# Tuning a nanobody against an anti-sigma factor antagonist

The target is an anti-sigma factor antagonist from Ignavibacteriota, possibly one domain of it: MEINEVKKDTYNLLNVNGRLDSTTAPEFEKALLNSIDAAKENLVNFKDLKYISSSGLRVLLVAAKKLSATGKKLTITAMQDHIKEVFDISGFTGLFNILPENPYEQ

The starting nanobody (VHH) is: QVQLQESGGGLVQAGGSLRLSCAASGRTFRIYSMGWFRQAPGKEREFVAAIILSDGSTYDADSVKGRFAISRDNAKNTVYLQMNSLKPEDTAVYYCAALDFPGLTPIADLYDYWGQGTQVTVSS

Here is the predicted structure of the unmutated complex.
């Protein structure tokens, strides 16, 4: 798993490549929770994410809980169809802003 | 912090009905959703149904849709699983689970709190 972090004045973005499973979830959790800034838009780009397990979903739920205390949502972008299906089945899609494309990645 | 206690399990003939209860105690205002899972011997834990406590929204597994109904009584901090038209394949230990977030997820690993389970046995 590779994580590329982009920090700007108005948003923080994590680009995630590869697999998000029980072996990679701790690295993702550290990166995500350290990047979250309640004063900014916070995005995770899953364009190149190939797999997500329950361990990865739990990290996203922890981040959603942290942001919800300030009335904000984490934005998830560019999920491939099979990843989006996992989110739909999870019943948590309403906790996130889901976008089909990342507005900041060029 | 949050304890869940299932009740209402037992032996029932095929075609019969049973109602399971799950009472939550402790810091129950932290619970936003509750659900039921089951596990038969030698099988993985299977999602049955879930409910969002604030609005009563539910999600049922396809294997029980139309036969089982989850419901809530927020005044008693209790959810129920009404099980009708029971089949031998419904035989399992039934577990109550709760979420610290509003959601209708079939994924067991995401649930924060678990009960100890109640046995349901359906004879043919």
């Amino acid at each position: 798993m590779e994580i590329n972090e982009v920090k700007k004045d108005t948003y923080n973005l994590l680009n995630v490549n590869g697999r998000l499973d029980s072996t990679t979830a701790p690295e993702f959790e550290k990166a995500l929770l350290n990047s979250i800034d309640a004063a900014k838009e916070n995005l995770v780009n899953f364009k190149d994410l190939k797999y997500i397990s329950s361990s990865g979903l739990r990290v996203l739920l922890v981040a959603a809980k942290k942001l919800s205390a300030t009335g904000k949502k984490l934005t998830i972008t560019a999920m491939q169809d099979h990843i989006k299906e996992v989110f739909d089945i999870s019943g948590f899609t309403g906790l996130f802003n889901i976008l089909p494309e990342n507005p900041y990645e060029q | 912090q949050v304890q869940l206690q299932e009740s209402g399990g037992g032996l029932v003939q095929a075609g019969g009905s049973l109602r399971l209860s799950c009472a939550a105690s402790g810091r129950t205002f932290r619970i936003y959703s509750m659900g039921w899972f089951r596990q038969a011997p030698g099988k993985e834990r299977e999602f049955v149904a879930a409910i969002i406590l604030s609005d009563g929204s539910t999600y049922d597994a396809d294997s029980v849709k139309g036969r089982f109904a989850i419901s809530r009584d927020n005044a008693k901090n209790t959810v129920y699983l009404q099980m009708n038209s029971l089949k031998p394949e419904d035989t399992a230990v039934y577990y109550c689970a709760a979420l610290d977030f509003p959601g209708l997820t079939p994924i067991a690993d995401l649930y924060d709190y678990w009960g100890q389970g109640t046995q349901v046995t359906v004879s043919s």

The site is mostly helical. It combines hydrophobic L57, L61, I89, F92 and L95 with basic R58 and K65, polar S54, S68 and S90, and the loop residue G91. Numbering runs sequentially along each chain, with no antibody scheme.

All structures and binding changes here come from computation, and none were measured at the bench. Each round is compared with the parent sequence, meaning the best design so far. The first parent has no reliably modelled binding mode.

## Round 1: F101L and D109Y

With F101L and D109Y in the nanobody's CDR3, predicted binding is weaker. One substitution trades a ring for a branched chain, and the other replaces an acid with a ring. Neither version docks reliably, so contacts cannot explain the result, and the parent stays.

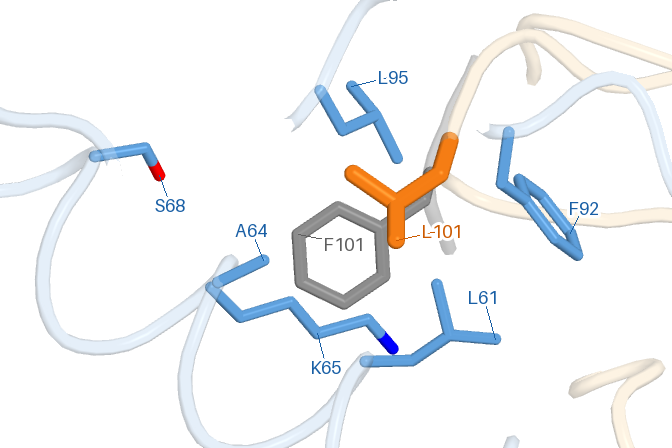
F101L near target L61, K65, S68 and L95, with the old side chain gray, the new one orange and target residues blue. Dashes in these pictures mark polar contacts in a single prediction; the description keeps to bonds found in a majority of the models.

## Round 2: I107F and L110M

The CDR3 pair I107F and L110M is expected to reduce affinity. Both positions stay hydrophobic, with 107 becoming aromatic and 110 more flexible. The placement remains uncertain, and the pair is dropped.

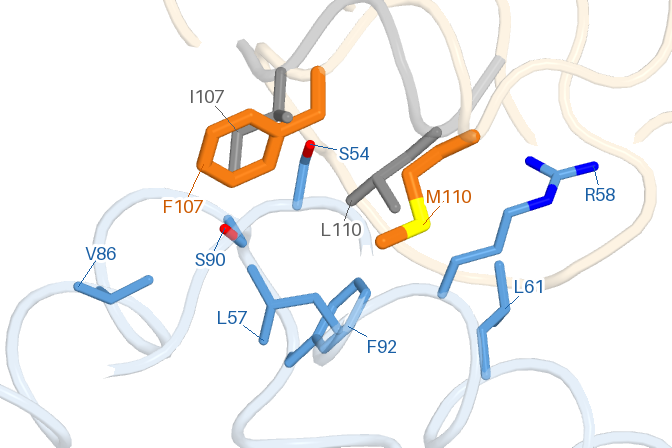
I107F and L110M with target S54, L57, R58, L61, S90 and F92.

## Round 3: Y59L and L99D

Combining Y59L in CDR2 with L99D in CDR3 is predicted to be deleterious. The binder loses an aromatic ring and gains a negative charge at the base of CDR3. There are no trustworthy contacts to interpret, and neither is kept.

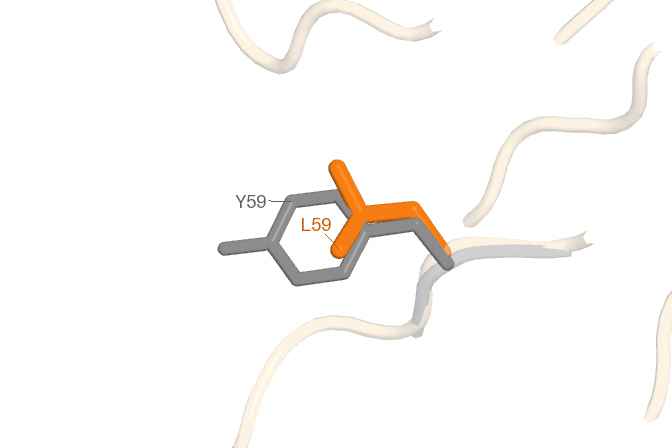
Y59L, with the old binder laid onto the new pose and no target residue close enough to draw.

## Round 4: L110F and Y111G

L110F with Y111G gives weaker predicted binding. CDR3 gains a ring at one position and loses its whole side chain at the next. Glycine could loosen the loop, but without a settled complex that is speculation. The parent is unchanged.

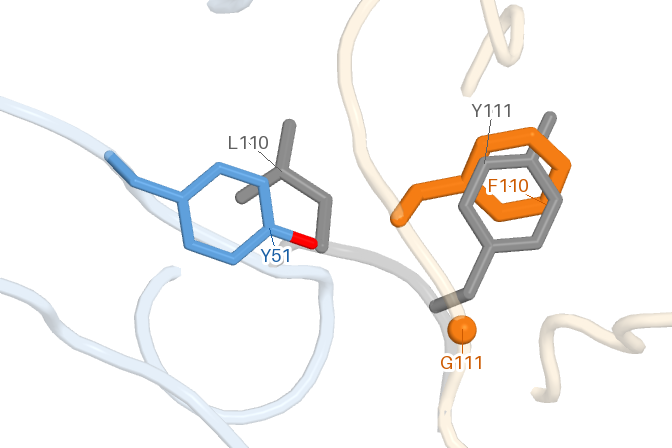
L110F and Y111G with target Y51, the old binder laid onto the new pose.

## Round 5: I107W and D109R

Together, I107W and D109R are expected to reduce affinity. They add a bulky indole to CDR3 and reverse a charge. A positive charge might suit a site containing R58 and K65 poorly, though no dependable pose supports that inference. Both are discarded.

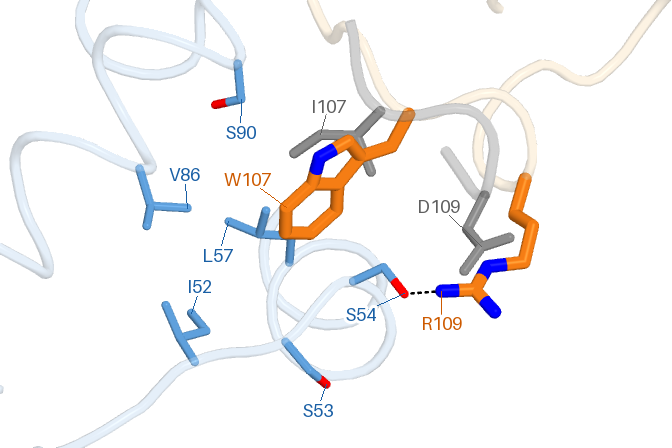
I107W and D109R with target I52, S53, S54, L57, V86 and S90.

## Round 6: P102Y and L110W

For P102Y plus L110W, predicted binding is weaker. CDR3 loses a proline's backbone restraint and gains two large aromatics, yet still finds no convincing position on the target. The parent stands.

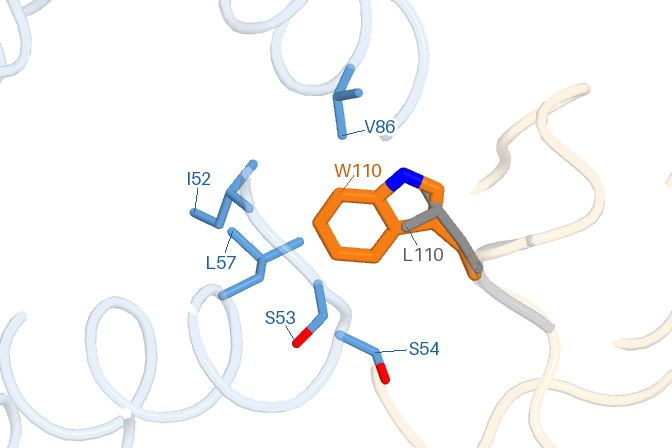
L110W with target I52, S53, S54, L57 and V86, the old binder laid onto the new pose.

## Round 7: L104F and D109L

L104F and D109L are predicted to be deleterious as a pair. They give CDR3 more hydrophobic surface, but that does not produce a defined interface, and they are set aside.

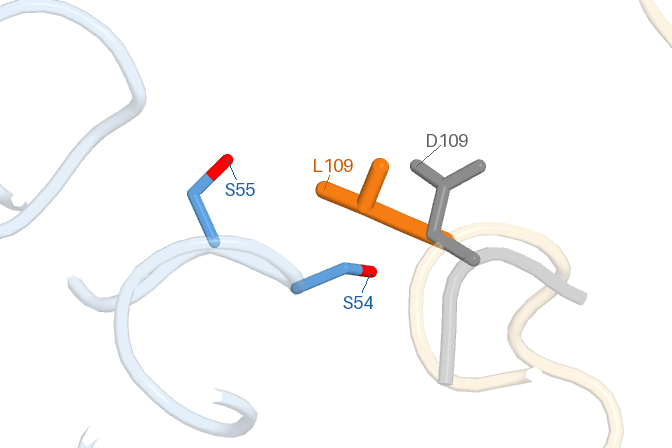
D109L beside target S54 and S55.

## Round 8: L99I and D109K

The variant carrying L99I and D109K is expected to have reduced affinity. In CDR3, 99 only changes its branching while 109 turns from acid to base. The docking is again too uncertain to separate their effects, and the parent stays.

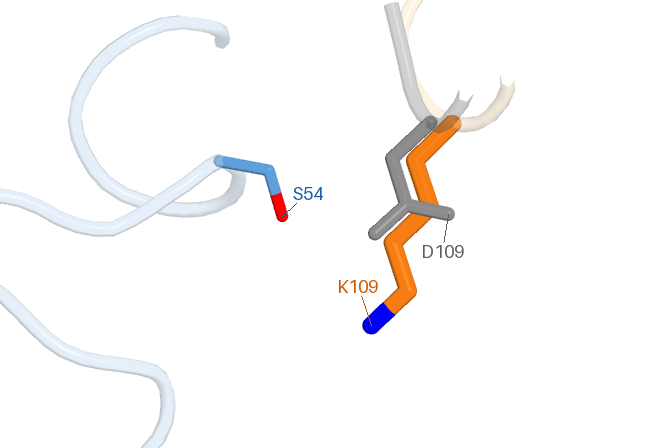
D109K beside target S54.

## Round 9: L110P and Y111I

Predicted binding is weaker with L110P and Y111I. Proline constrains the CDR3 backbone, and isoleucine removes a ring and its hydroxyl. No reliable contacts emerge to explain the drop, so the starting sequence remains the parent.

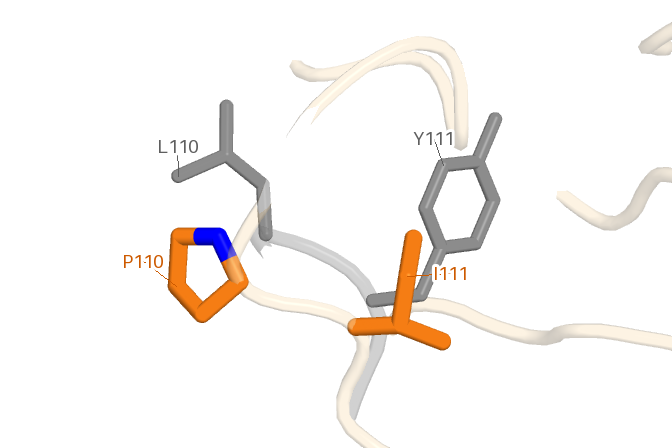
L110P and Y111I, with the old binder laid onto the new pose and no target residue within drawing range.

## Round 10: P102M and G103Y

P102M with G103Y is expected to enhance affinity greatly. The complex now has a well-defined modelled pose. Position 103 in CDR3, which had no side chain, rests a tyrosine against target L61, F92 and L95, while M102 only grazes L95.

A plausible reading is that the ring covers a hydrophobic patch that glycine could not. However, replacing a Pro-Gly pair also changes which backbone shapes the loop can adopt, so neither substitution gets sole credit. Both enter the parent sequence.

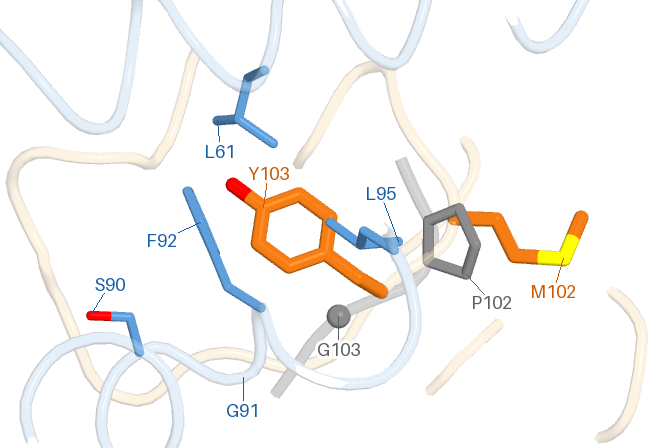
G103Y and P102M with target L61, S90, G91, F92 and L95.

## Round 11: Y32K and Y103L

Y32K in CDR1 and Y103L in CDR3 are together predicted to be beneficial. Binder residue 32 makes no consistent target contact as either tyrosine or lysine. At 103, leucine keeps the contacts with target F92 and L95, gives up L61 and gains G91. Meanwhile, binder L110 picks up L61.

The smaller side chain may fit more snugly by the G91 loop and let L110 close in on the helix. An indirect contribution from K32 cannot be excluded. Both substitutions are carried forward.

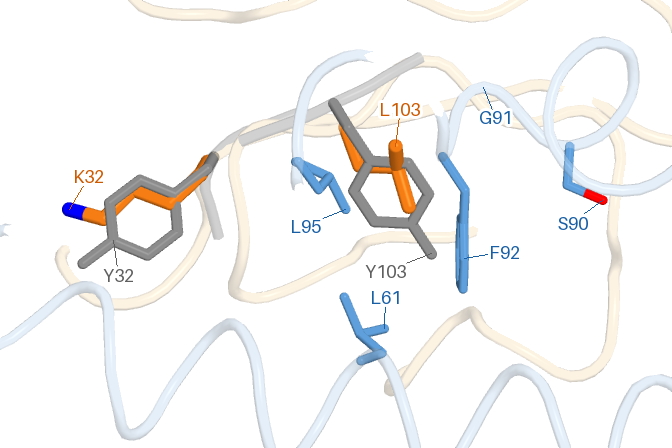
Y103L and Y32K, shown with target L61, S90, G91, F92 and L95.

## Round 12: F101H and T105V

With F101H and T105V in CDR3, predicted binding is much weaker. In the parent, F101 lies against target L61, K65, S68 and L95, and T105 hydrogen bonds to the backbone of target S90. The variant no longer has a reliable pose.

Histidine is smaller and more polar than phenylalanine, so it probably suits the leucines less well. Valine has threonine's shape but lacks the hydroxyl for a side-chain hydrogen bond. Either loss could be responsible, and the parent is retained.

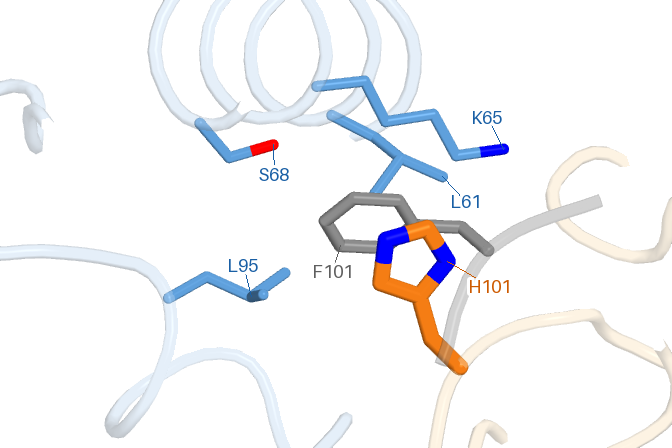
F101H with target L61, K65, S68 and L95.

## Round 13: L103I and D109M

L103I plus D109M is expected to reduce affinity. In CDR3, I103 touches the same target residues as leucine did: G91, F92 and L95. The parent's D109 sits against target S54 and hydrogen bonds to it, with a further backbone hydrogen bond to R58. Methionine touches S54 and S55 but makes neither bond.

Elsewhere, binder P106 loses target I89, and L110 loses L57. The missing polar anchor may let the loop shift, although isoleucine's branching near the backbone could also disturb it. Neither is kept.

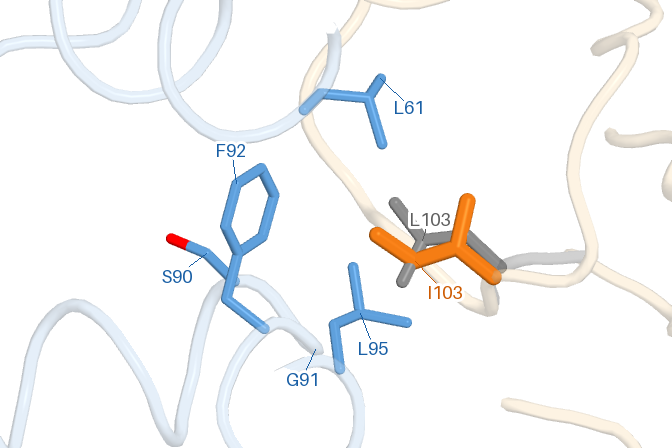
L103I with target L61, S90, G91, F92 and L95.

## Round 14: L99I and T105S

The CDR3 substitutions L99I and T105S are predicted to be deleterious. Residue 99 only brushes target L61 in either form, and serine preserves the hydrogen bond to the S90 backbone, so the contacts do not explain the decline. Threonine's methyl or leucine's shape may help organize the loop. The parent stays.

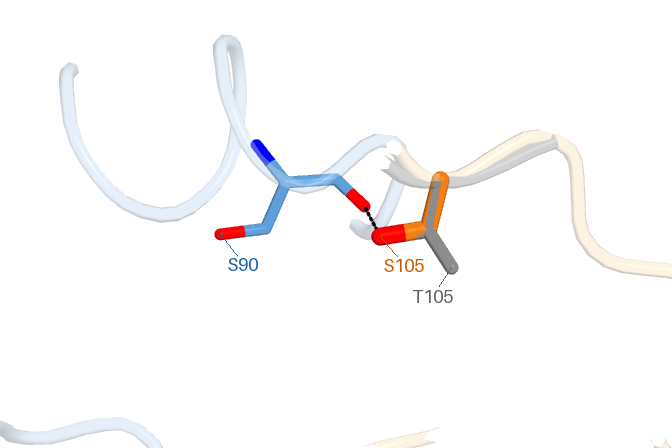
T105S beside target S90.

## Round 15: F101V and D112L

Predicted binding is weaker when CDR3 carries F101V and D112L. Valine retains only target K65 from phenylalanine's contacts, losing L61, S68 and L95. D112 forms a salt bridge with K65, whereas leucine merely skims R58.

Valine seems too short to span the patch, and leucine cannot pair with a charge. Both losses are plausible causes, and the pair is dropped.

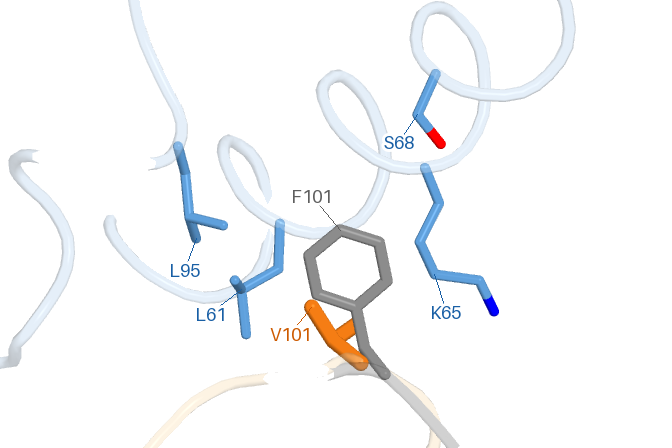
F101V with target L61, K65, S68 and L95.

## Round 16: T105D and P106R

T105D with P106R is expected to reduce affinity sharply. In the parent's CDR3, T105 bonds to the target S90 backbone and P106 nestles against I89 and S90. The variant cannot be placed reliably.

Two charges now replace a small hydroxyl and a rigid nonpolar ring. Burying them is probably costly, and losing proline may also relax the turn. The parent is kept.

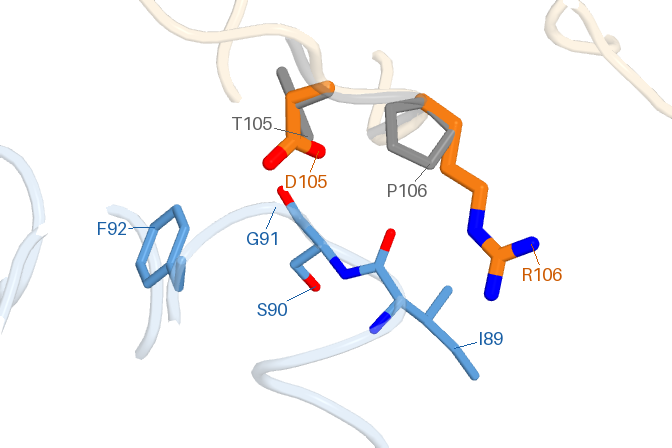
T105D and P106R with target I89, S90, G91 and F92, the variant laid onto the earlier design's pose.

## The resulting design

The best design comes from round 11 and differs from the start by Y32K, P102M and G103L: QVQLQESGGGLVQAGGSLRLSCAASGRTFRIKSMGWFRQAPGKEREFVAAIILSDGSTYDADSVKGRFAISRDNAKNTVYLQMNSLKPEDTAVYYCAALDFMLLTPIADLYDYWGQGTQVTVSS

Its predicted binding is far stronger than that of the starting nanobody, and its modelled interface is well defined.

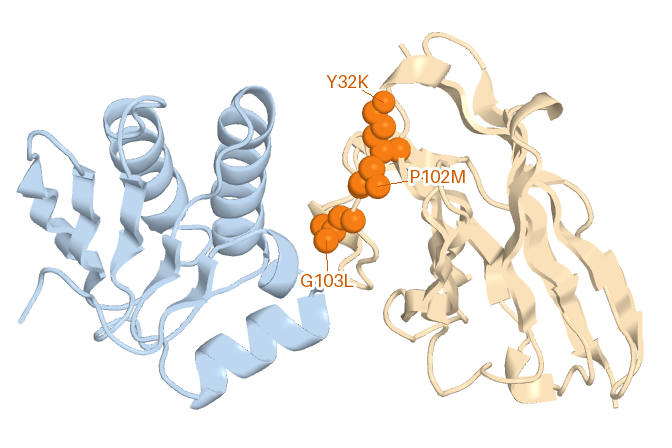
The whole final complex, with the target pale blue, the binder pale orange and side chains that differ from the start as orange spheres.

## What this target wants from a binder

The predictions favor a CDR3 that covers the target's hydrophobic patch. Binder F101 spans L61, K65, S68 and L95, L103 meets G91, F92 and L95, and L110 lies against L57, R58, L61 and F92. That suggests a large nonpolar ring at 101 and leucine-sized side chains at 103 and 110. P106 adds compact contacts with I89 and S90, and I107 also touches S90.

Around that core, the models favor matched polar groups. Binder T105 hydrogen bonds to the S90 backbone, D109 bonds to S54 and makes a backbone hydrogen bond with R58, and acidic D100 and D112 both form salt bridges with K65.

The predictions argue against returning to Pro-Gly at 102 and 103, shrinking F101 or making it polar, replacing the acids at 109 and 112 with hydrophobic residues, and putting charges at 105 and 106. Even conservative swaps that preserve contacts can weaken predicted binding. Since every substitution was tested with a partner, these position-by-position preferences remain inferences.